The target is dihydrofolate reductase from Gammaproteobacteria: MDISLIVALANERVIGKLGTIPWELSHDMLWFKYHTLNKPIIMGRKTFDSIGKKPLLNRFNIVLSRSLVQNRYASDLVFVSTPEEALWISAKICNYFISEVMVIGGAQIYDLFLPYVNHLYITYINMNVFGDVFFPSYREGEWNEIFTRSYCLFPFVNYTYCFKIFERCVKYYYNL

The starting design is a 67-residue minibinder: QSAIEYFEEIAEFNPEEIMEFIEELADEFGFPEEFKEMLKGLTDEEREELKEEFREMIEDLLEAAKR

Predicted structure:
Amino acid sequence: MDISLIVALANERVIGKLGTIPWELSHDMLWFKYHTLNKPIIMGRKTFDSIGKKPLLNRFNIVLSRSLVQNRYASDLVFVSTPEEALWISAKICNYFISEVMVIGGAQIYDLFLPYVNHLYITYINMNVFGDVFFPSYREGEWNEIFTRSYCLFPFVNYTYCFKIFERCVKYYYNL
Amino acid sequence: QSAIEYFEEIAEFNPEEIMEFIEELADEFGFPEEFKEMLKGLTDEEREELKEEFREMIEDLLEAAKR
């Protein structure tokens, strides 16, 4: 099982929540769906609340919460209390066709899992956005860029998306 | 390989199908009204550029996946 992380960043590493900025919906949503579809996804309770307290369709939703959670029934949704439980369940979902778990945020969840992440799926948005939630710093010498593509945000002439995938140079190997 | 097959089908969409897919993405992520009004306000040229960029992105993603 490979542990990966997906995030959208404005200037100065301000975190965008699942394309919550309206002008980035088309391309960032495609990028997000492409890289998360049919995979286990790990999120915090605040992120789950921000998407309307319902699982993202065609993904295995894992919500990490330290507090007591009322039982919620859904075939593709589970609540866990520790990062170890989140990874253990992700590993049981993974198989020959599903070899990657995606950490989708928010900031506290990124902090918890970043040491174990081997791939970063980053959307860079060249925009100044007011925000107080930041993605952790990471050392550029520890990561290889393996994918990059830039798109203009049509019809928003002044904005660009840059989509990148980074691979960690010294990989972490998850064992059950 | 359902995710790759899913996007291979979308890469063959005609322009109207591409626009419907973009609207379905917006609905999935809960951005329905303001974004849809913006899409309705696009000129024919702006719509064609959006469709072309979207198709290019799908093709780039599929090409990278084949390596």

The site centres on a target helix offering the hydrophobic side chains of M29, L30, W31, F32 and Y34. Nearby strands add F147, Y151 and F163, while K33, R59 and R149 supply positive charge. Nothing here is measured in a lab: the structures are computed predictions, as is each outcome. Every variant is made from, and compared with, the running best.

## L61I

Binder L61, in helix 4, rests against target W31 and Y34 and makes a backbone hydrogen bond to Y34. Can its isomer stand in, as in L61I?

The mutation is predicted to be damaging, and no reliable binding pose emerges. Isoleucine branches closer to the backbone, which may fit poorly against these rings.

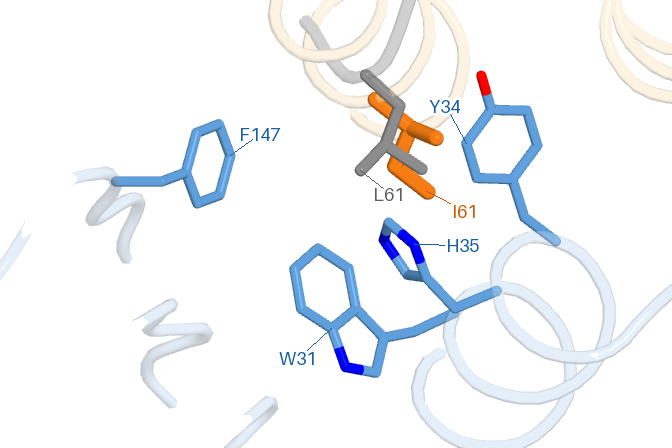
L61I beside target W31, Y34 and F147, with the old side chain gray, the new one orange and target residues blue. Each close-up shows one of several predicted models, with close polar atoms joined by dashes; the discussion ignores those that don't recur across predictions.

## E28D/M57Q

Binder E28 forms salt bridges with target K33 and R59, while binder M57 nestles among target H27, L30, W31, Y151 and F163. What does E28D/M57Q do?

The pair is predicted to be severely damaging, leaving the binder's placement uncertain. Aspartate may fall short of its partners, and glutamine may be too polar for the pocket, but their effects cannot be separated.

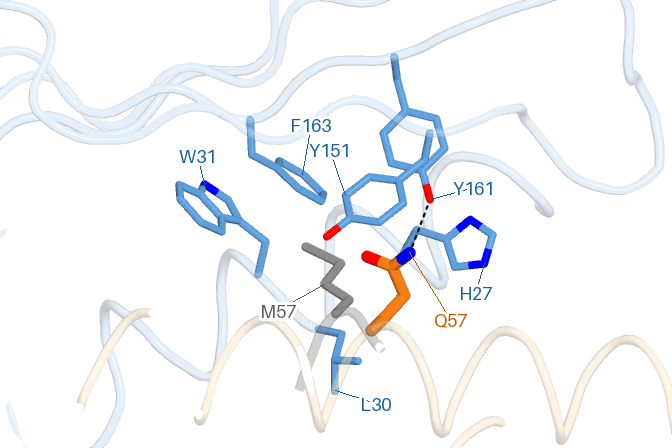
M57Q among target H27, L30, W31, Y151 and F163.

## F31Y

Binder F31 sits in a loop against target G19 and L25. Does adding a hydroxyl through F31Y matter?

It is predicted to be tolerated, without gain, so the starting design stays. Tyrosine touches target L25 and M29, apparently an even trade.

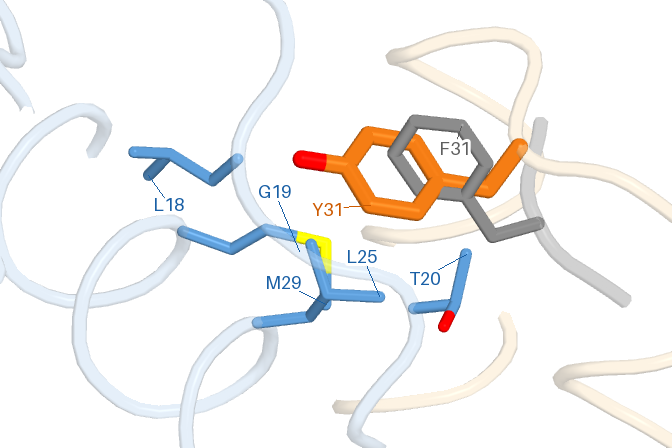
F31Y near target G19, L25 and M29.

## L61N

What if L61N puts a polar amide where the binder's leucine meets target W31 and Y34?

A damaging effect is predicted, with no dependable pose to inspect. Asparagine is close to leucine in shape but probably lacks the greasy surface these rings need.

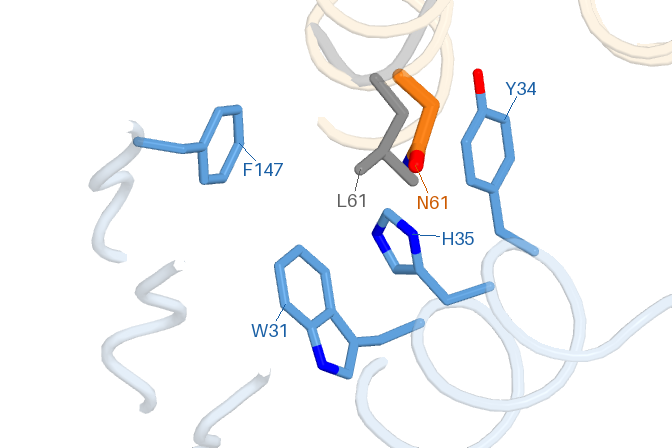
L61N laid onto the earlier design's pose, beside target W31 and Y34.

## A64Y

Further along helix 4, binder A64 touches target F147. How does the much larger side chain of A64Y fare?

This variant is predicted to be advantageous and becomes the running best. Tyrosine keeps target F147 and reaches I165, likely covering hydrophobic strand surface that a methyl group leaves exposed.

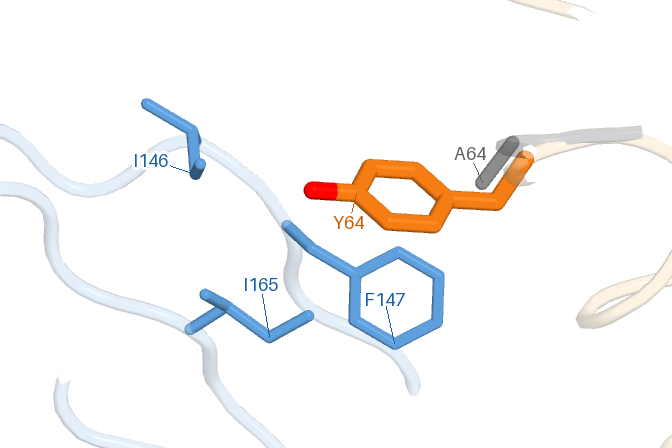
A64Y with target I146, F147 and I165.

## F31N

In the running best, binder F31 contacts target L18, G19, L25 and M29. What follows when F31N removes the ring?

The change is predicted to be advantageous and is carried forward. N31 only grazes target G19, but binder F35 gains target S26 and binder L42 gains target P155. A small, loop-friendly residue may let the binder settle in a way that neither aromatic ring allows.

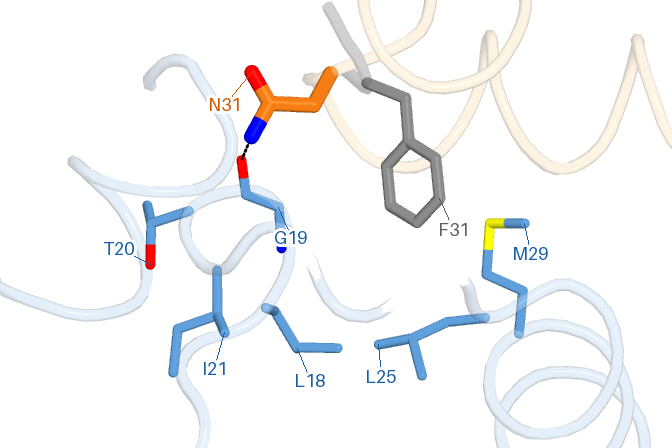
F31N near target L18, G19, L25 and M29.

## M57F

Binder M57 occupies the pocket lined by target H27, L30, W31, Y151 and F163. Does M57F suit such aromatic company?

Phenylalanine is predicted to be damaging, so methionine stays. The ring touches the same residues, yet binder L42 loses target P155 and binder E49 loses target F154. Its rigid bulk may shift the binder, whereas methionine can bend to fit.

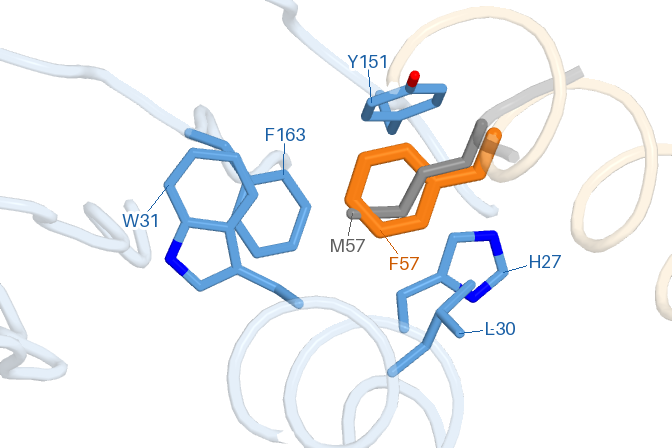
M57F among target H27, L30, W31, Y151 and F163.

## F29R/L61A

Binder F29, in helix 2, lies on target M29 and F32, and binder L61 on target W31 and Y34. What comes of F29R/L61A?

The prediction is heavily damaging, and no trustworthy pose is found. Charge on a hydrophobic patch, lost packing at position 61, or both could be responsible.

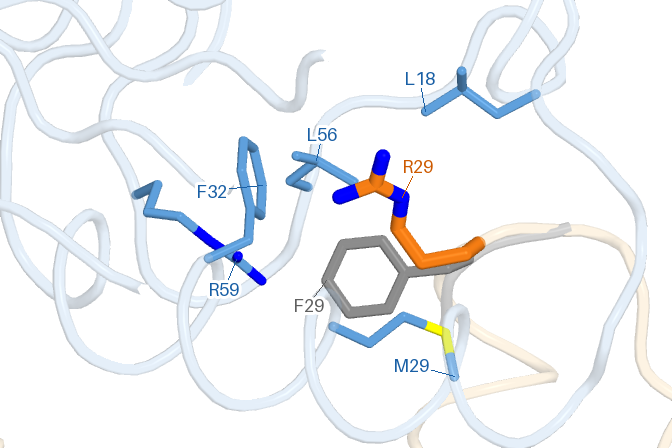
F29R near target M29, F32, L56 and R59.

## Y6W

In helix 1, binder Y6 leans on target K33 and L37. What does the broader ring of Y6W bring?

Here it is predicted to be damaging and is set aside. Tryptophan keeps both partners, while binder A3 moves from target L37 to Y34 and binder E53 gains a backbone hydrogen bond to target H27. Binder F7 and L42 lose target K33 and P155, respectively, so fitting the ring among these neighbours may cost packing elsewhere.

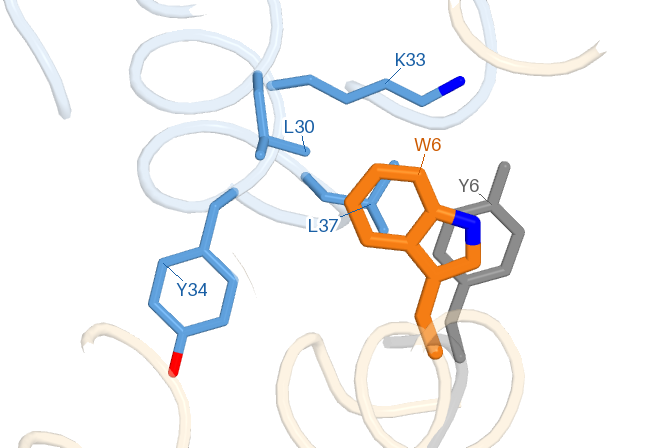
Y6W with target L30, K33, Y34 and L37.

## F7M

Next door, binder F7 covers target L30, K33 and Y34. How does a flexible chain compare, in F7M?

It is predicted to be tolerated, and the running best is unchanged. Methionine keeps target L30 and Y34, and binder Y6 gains a hydrogen bond to target K33. Some other packing is lost, and the shifts seem to cancel.

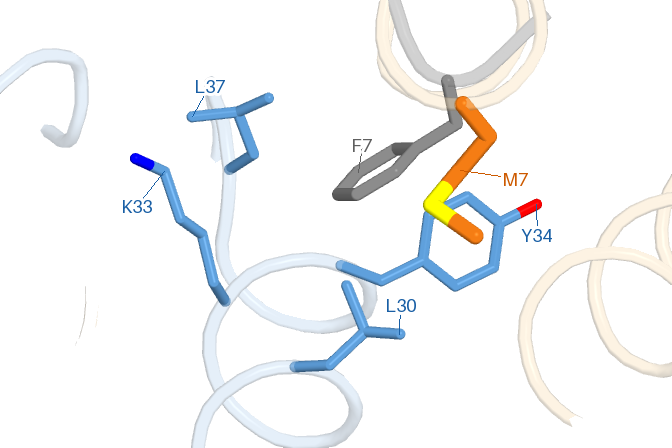
F7M with target L30, K33 and Y34.

## F29W

Binder F29 meets target M29 and F32. Does enlarging it through F29W change anything?

The prediction is neutral: tryptophan is tolerated but not adopted. It adds target L18, and binder A26 picks up target M29, so extra contacts alone need not improve a design.

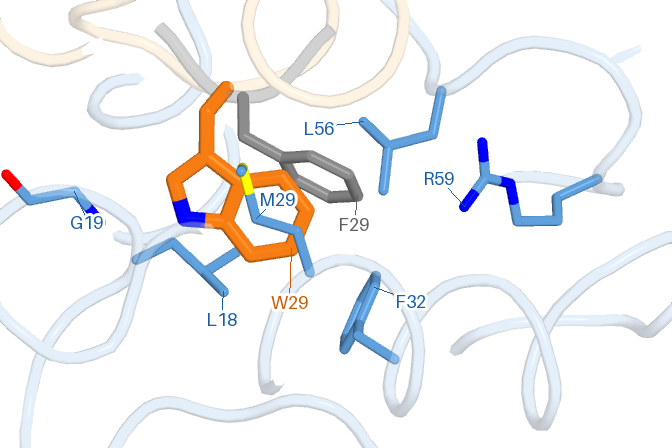
F29W near target L18, M29 and F32.

## L61I in a new setting

With A64Y/F31N in place, binder L61 still touches target W31 and Y34. What does L61I do now?

Again it is predicted to be damaging. Isoleucine contacts target L30 and Y34 but loses W31 and the backbone hydrogen bond. Leucine stays, and its reach toward W31 may be what matters.

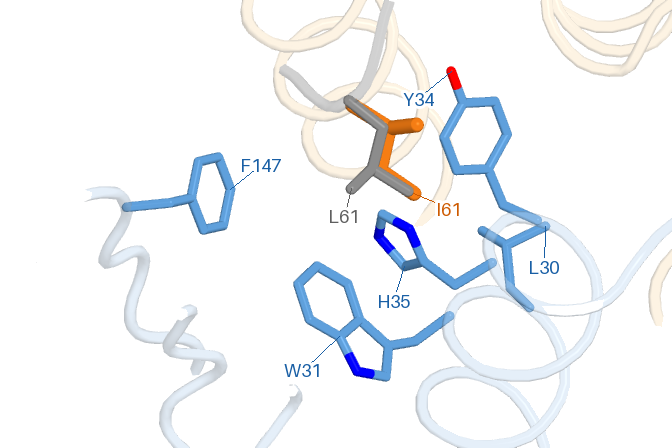
L61I beside target L30, W31 and Y34.

## E56Q

Binder E56, in helix 4, just brushes target Y151. What happens when E56Q removes its charge?

The swap is predicted to be tolerated, with no benefit, and is not kept. Glutamine makes the same glancing contact, suggesting that this charge contributes little.

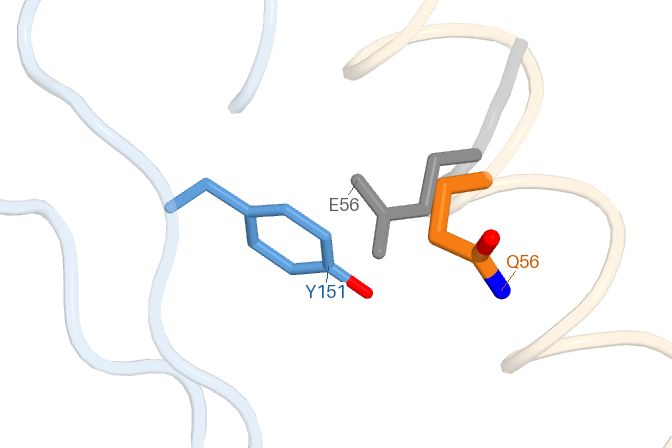
E56Q beside target Y151.

## E28M/M57Q

Binder E28 pairs with target K33 and R59, and binder M57 fills the pocket by target W31. How does E28M/M57Q turn out?

This variant is predicted to be strongly damaging and has no credible pose. Methionine cannot form salt bridges, and a buried glutamine is probably costly. Both variants carrying M57Q also alter E28, so neither position can take the blame alone.

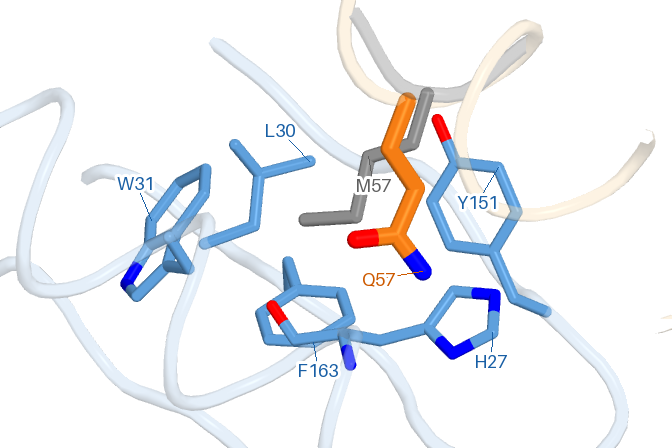
M57Q laid onto the earlier design's pose, among target H27, L30, W31, Y151 and F163.

## F7L

Binder F7 still spans target L30, K33 and Y34. What about F7L?

Leucine is predicted to be advantageous and joins the running best. It touches only target Y34, but binder A3 gains Y34, binder L61 gains target L30, and binder E53 makes a backbone hydrogen bond to target H27. Other contacts go, including L61's hydrogen bond. A compact, branched chain may seat the helices better than phenylalanine or methionine does.

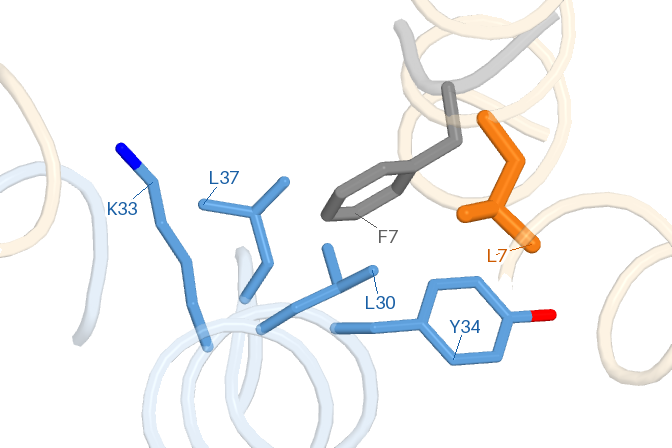
F7L with target L30, K33 and Y34.

## F35M

In helix 3, binder F35 lies against target L25, S26 and M29. What is the effect of F35M?

An advantageous effect is predicted, and the mutation is kept. Methionine touches target E24 and M29, binder F29 gains target K33, and binder Q1 replaces S2 in hydrogen bonding to target N38. These contacts do not clearly explain the gain.

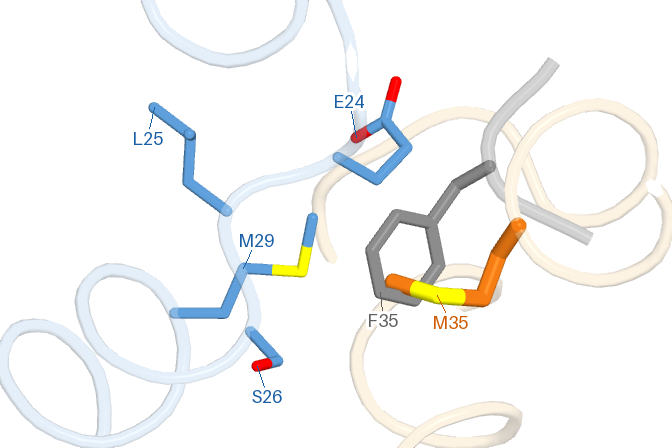
F35M near target E24, L25, S26 and M29.

## Y6W/F29L

Binder Y6 touches target K33 and L37, while binder F29 now meets target M29, F32, K33 and R59. Where does Y6W/F29L lead?

Together they are predicted to be advantageous, and both are kept. W6 spreads over target L30, K33, Y34 and L37, while L29 holds target M29 and F32. The smaller L7 may give tryptophan room it lacked earlier, but F29L could also account for the gain.

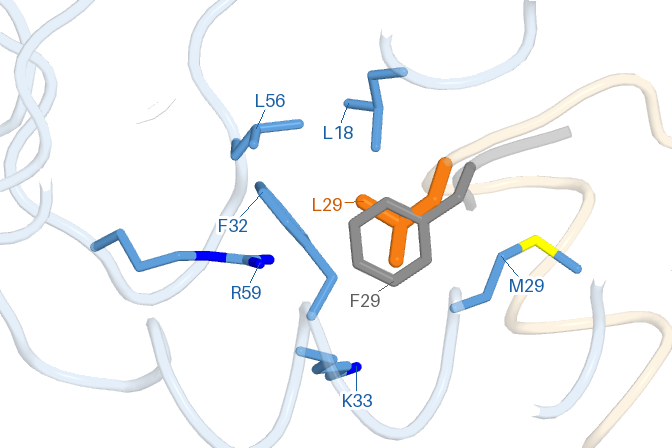
F29L near target M29, F32, K33 and R59.

## What the target wants

The best design carries Y6W/F7L/F29L/F31N/F35M/A64Y and is predicted to be far better than the start: QSAIEWLEEIAEFNPEEIMEFIEELADELGNPEEMKEMLKGLTDEEREELKEEFREMIEDLLEYAKR

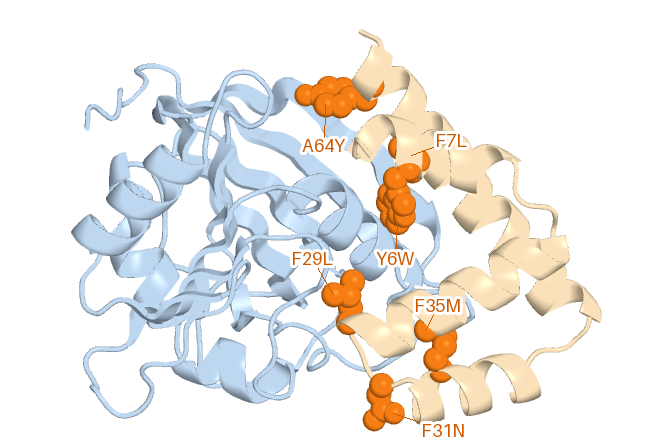
The final complex, with the target pale blue, the binder pale orange and the mutated side chains as orange spheres.

The predictions favor a closely fitted hydrophobic face on binder helix 4: flexible methionine at 57 in the pocket by target W31, leucine at 61 against target W31 and Y34, and tyrosine at 64 over target F147 and I165. Acidic residues flank the interface, with binder E28 pairing with target K33 and R59 and binder D60 with target R149, though neither is tested alone.

On helix 1, they favor leucine at 7, with tryptophan at 6 succeeding only in the final combination. Position 29 accepts hydrophobic side chains of several sizes against target M29 and F32. Asparagine at 31 and methionine at 35 are preferred to phenylalanine, although neither is among the final contacts.

They disfavor a rigid ring at 57 and isoleucine or asparagine at 61. The largest predicted losses come from pairs that put a polar or charged group on hydrophobic target surface while also altering E28 or L61.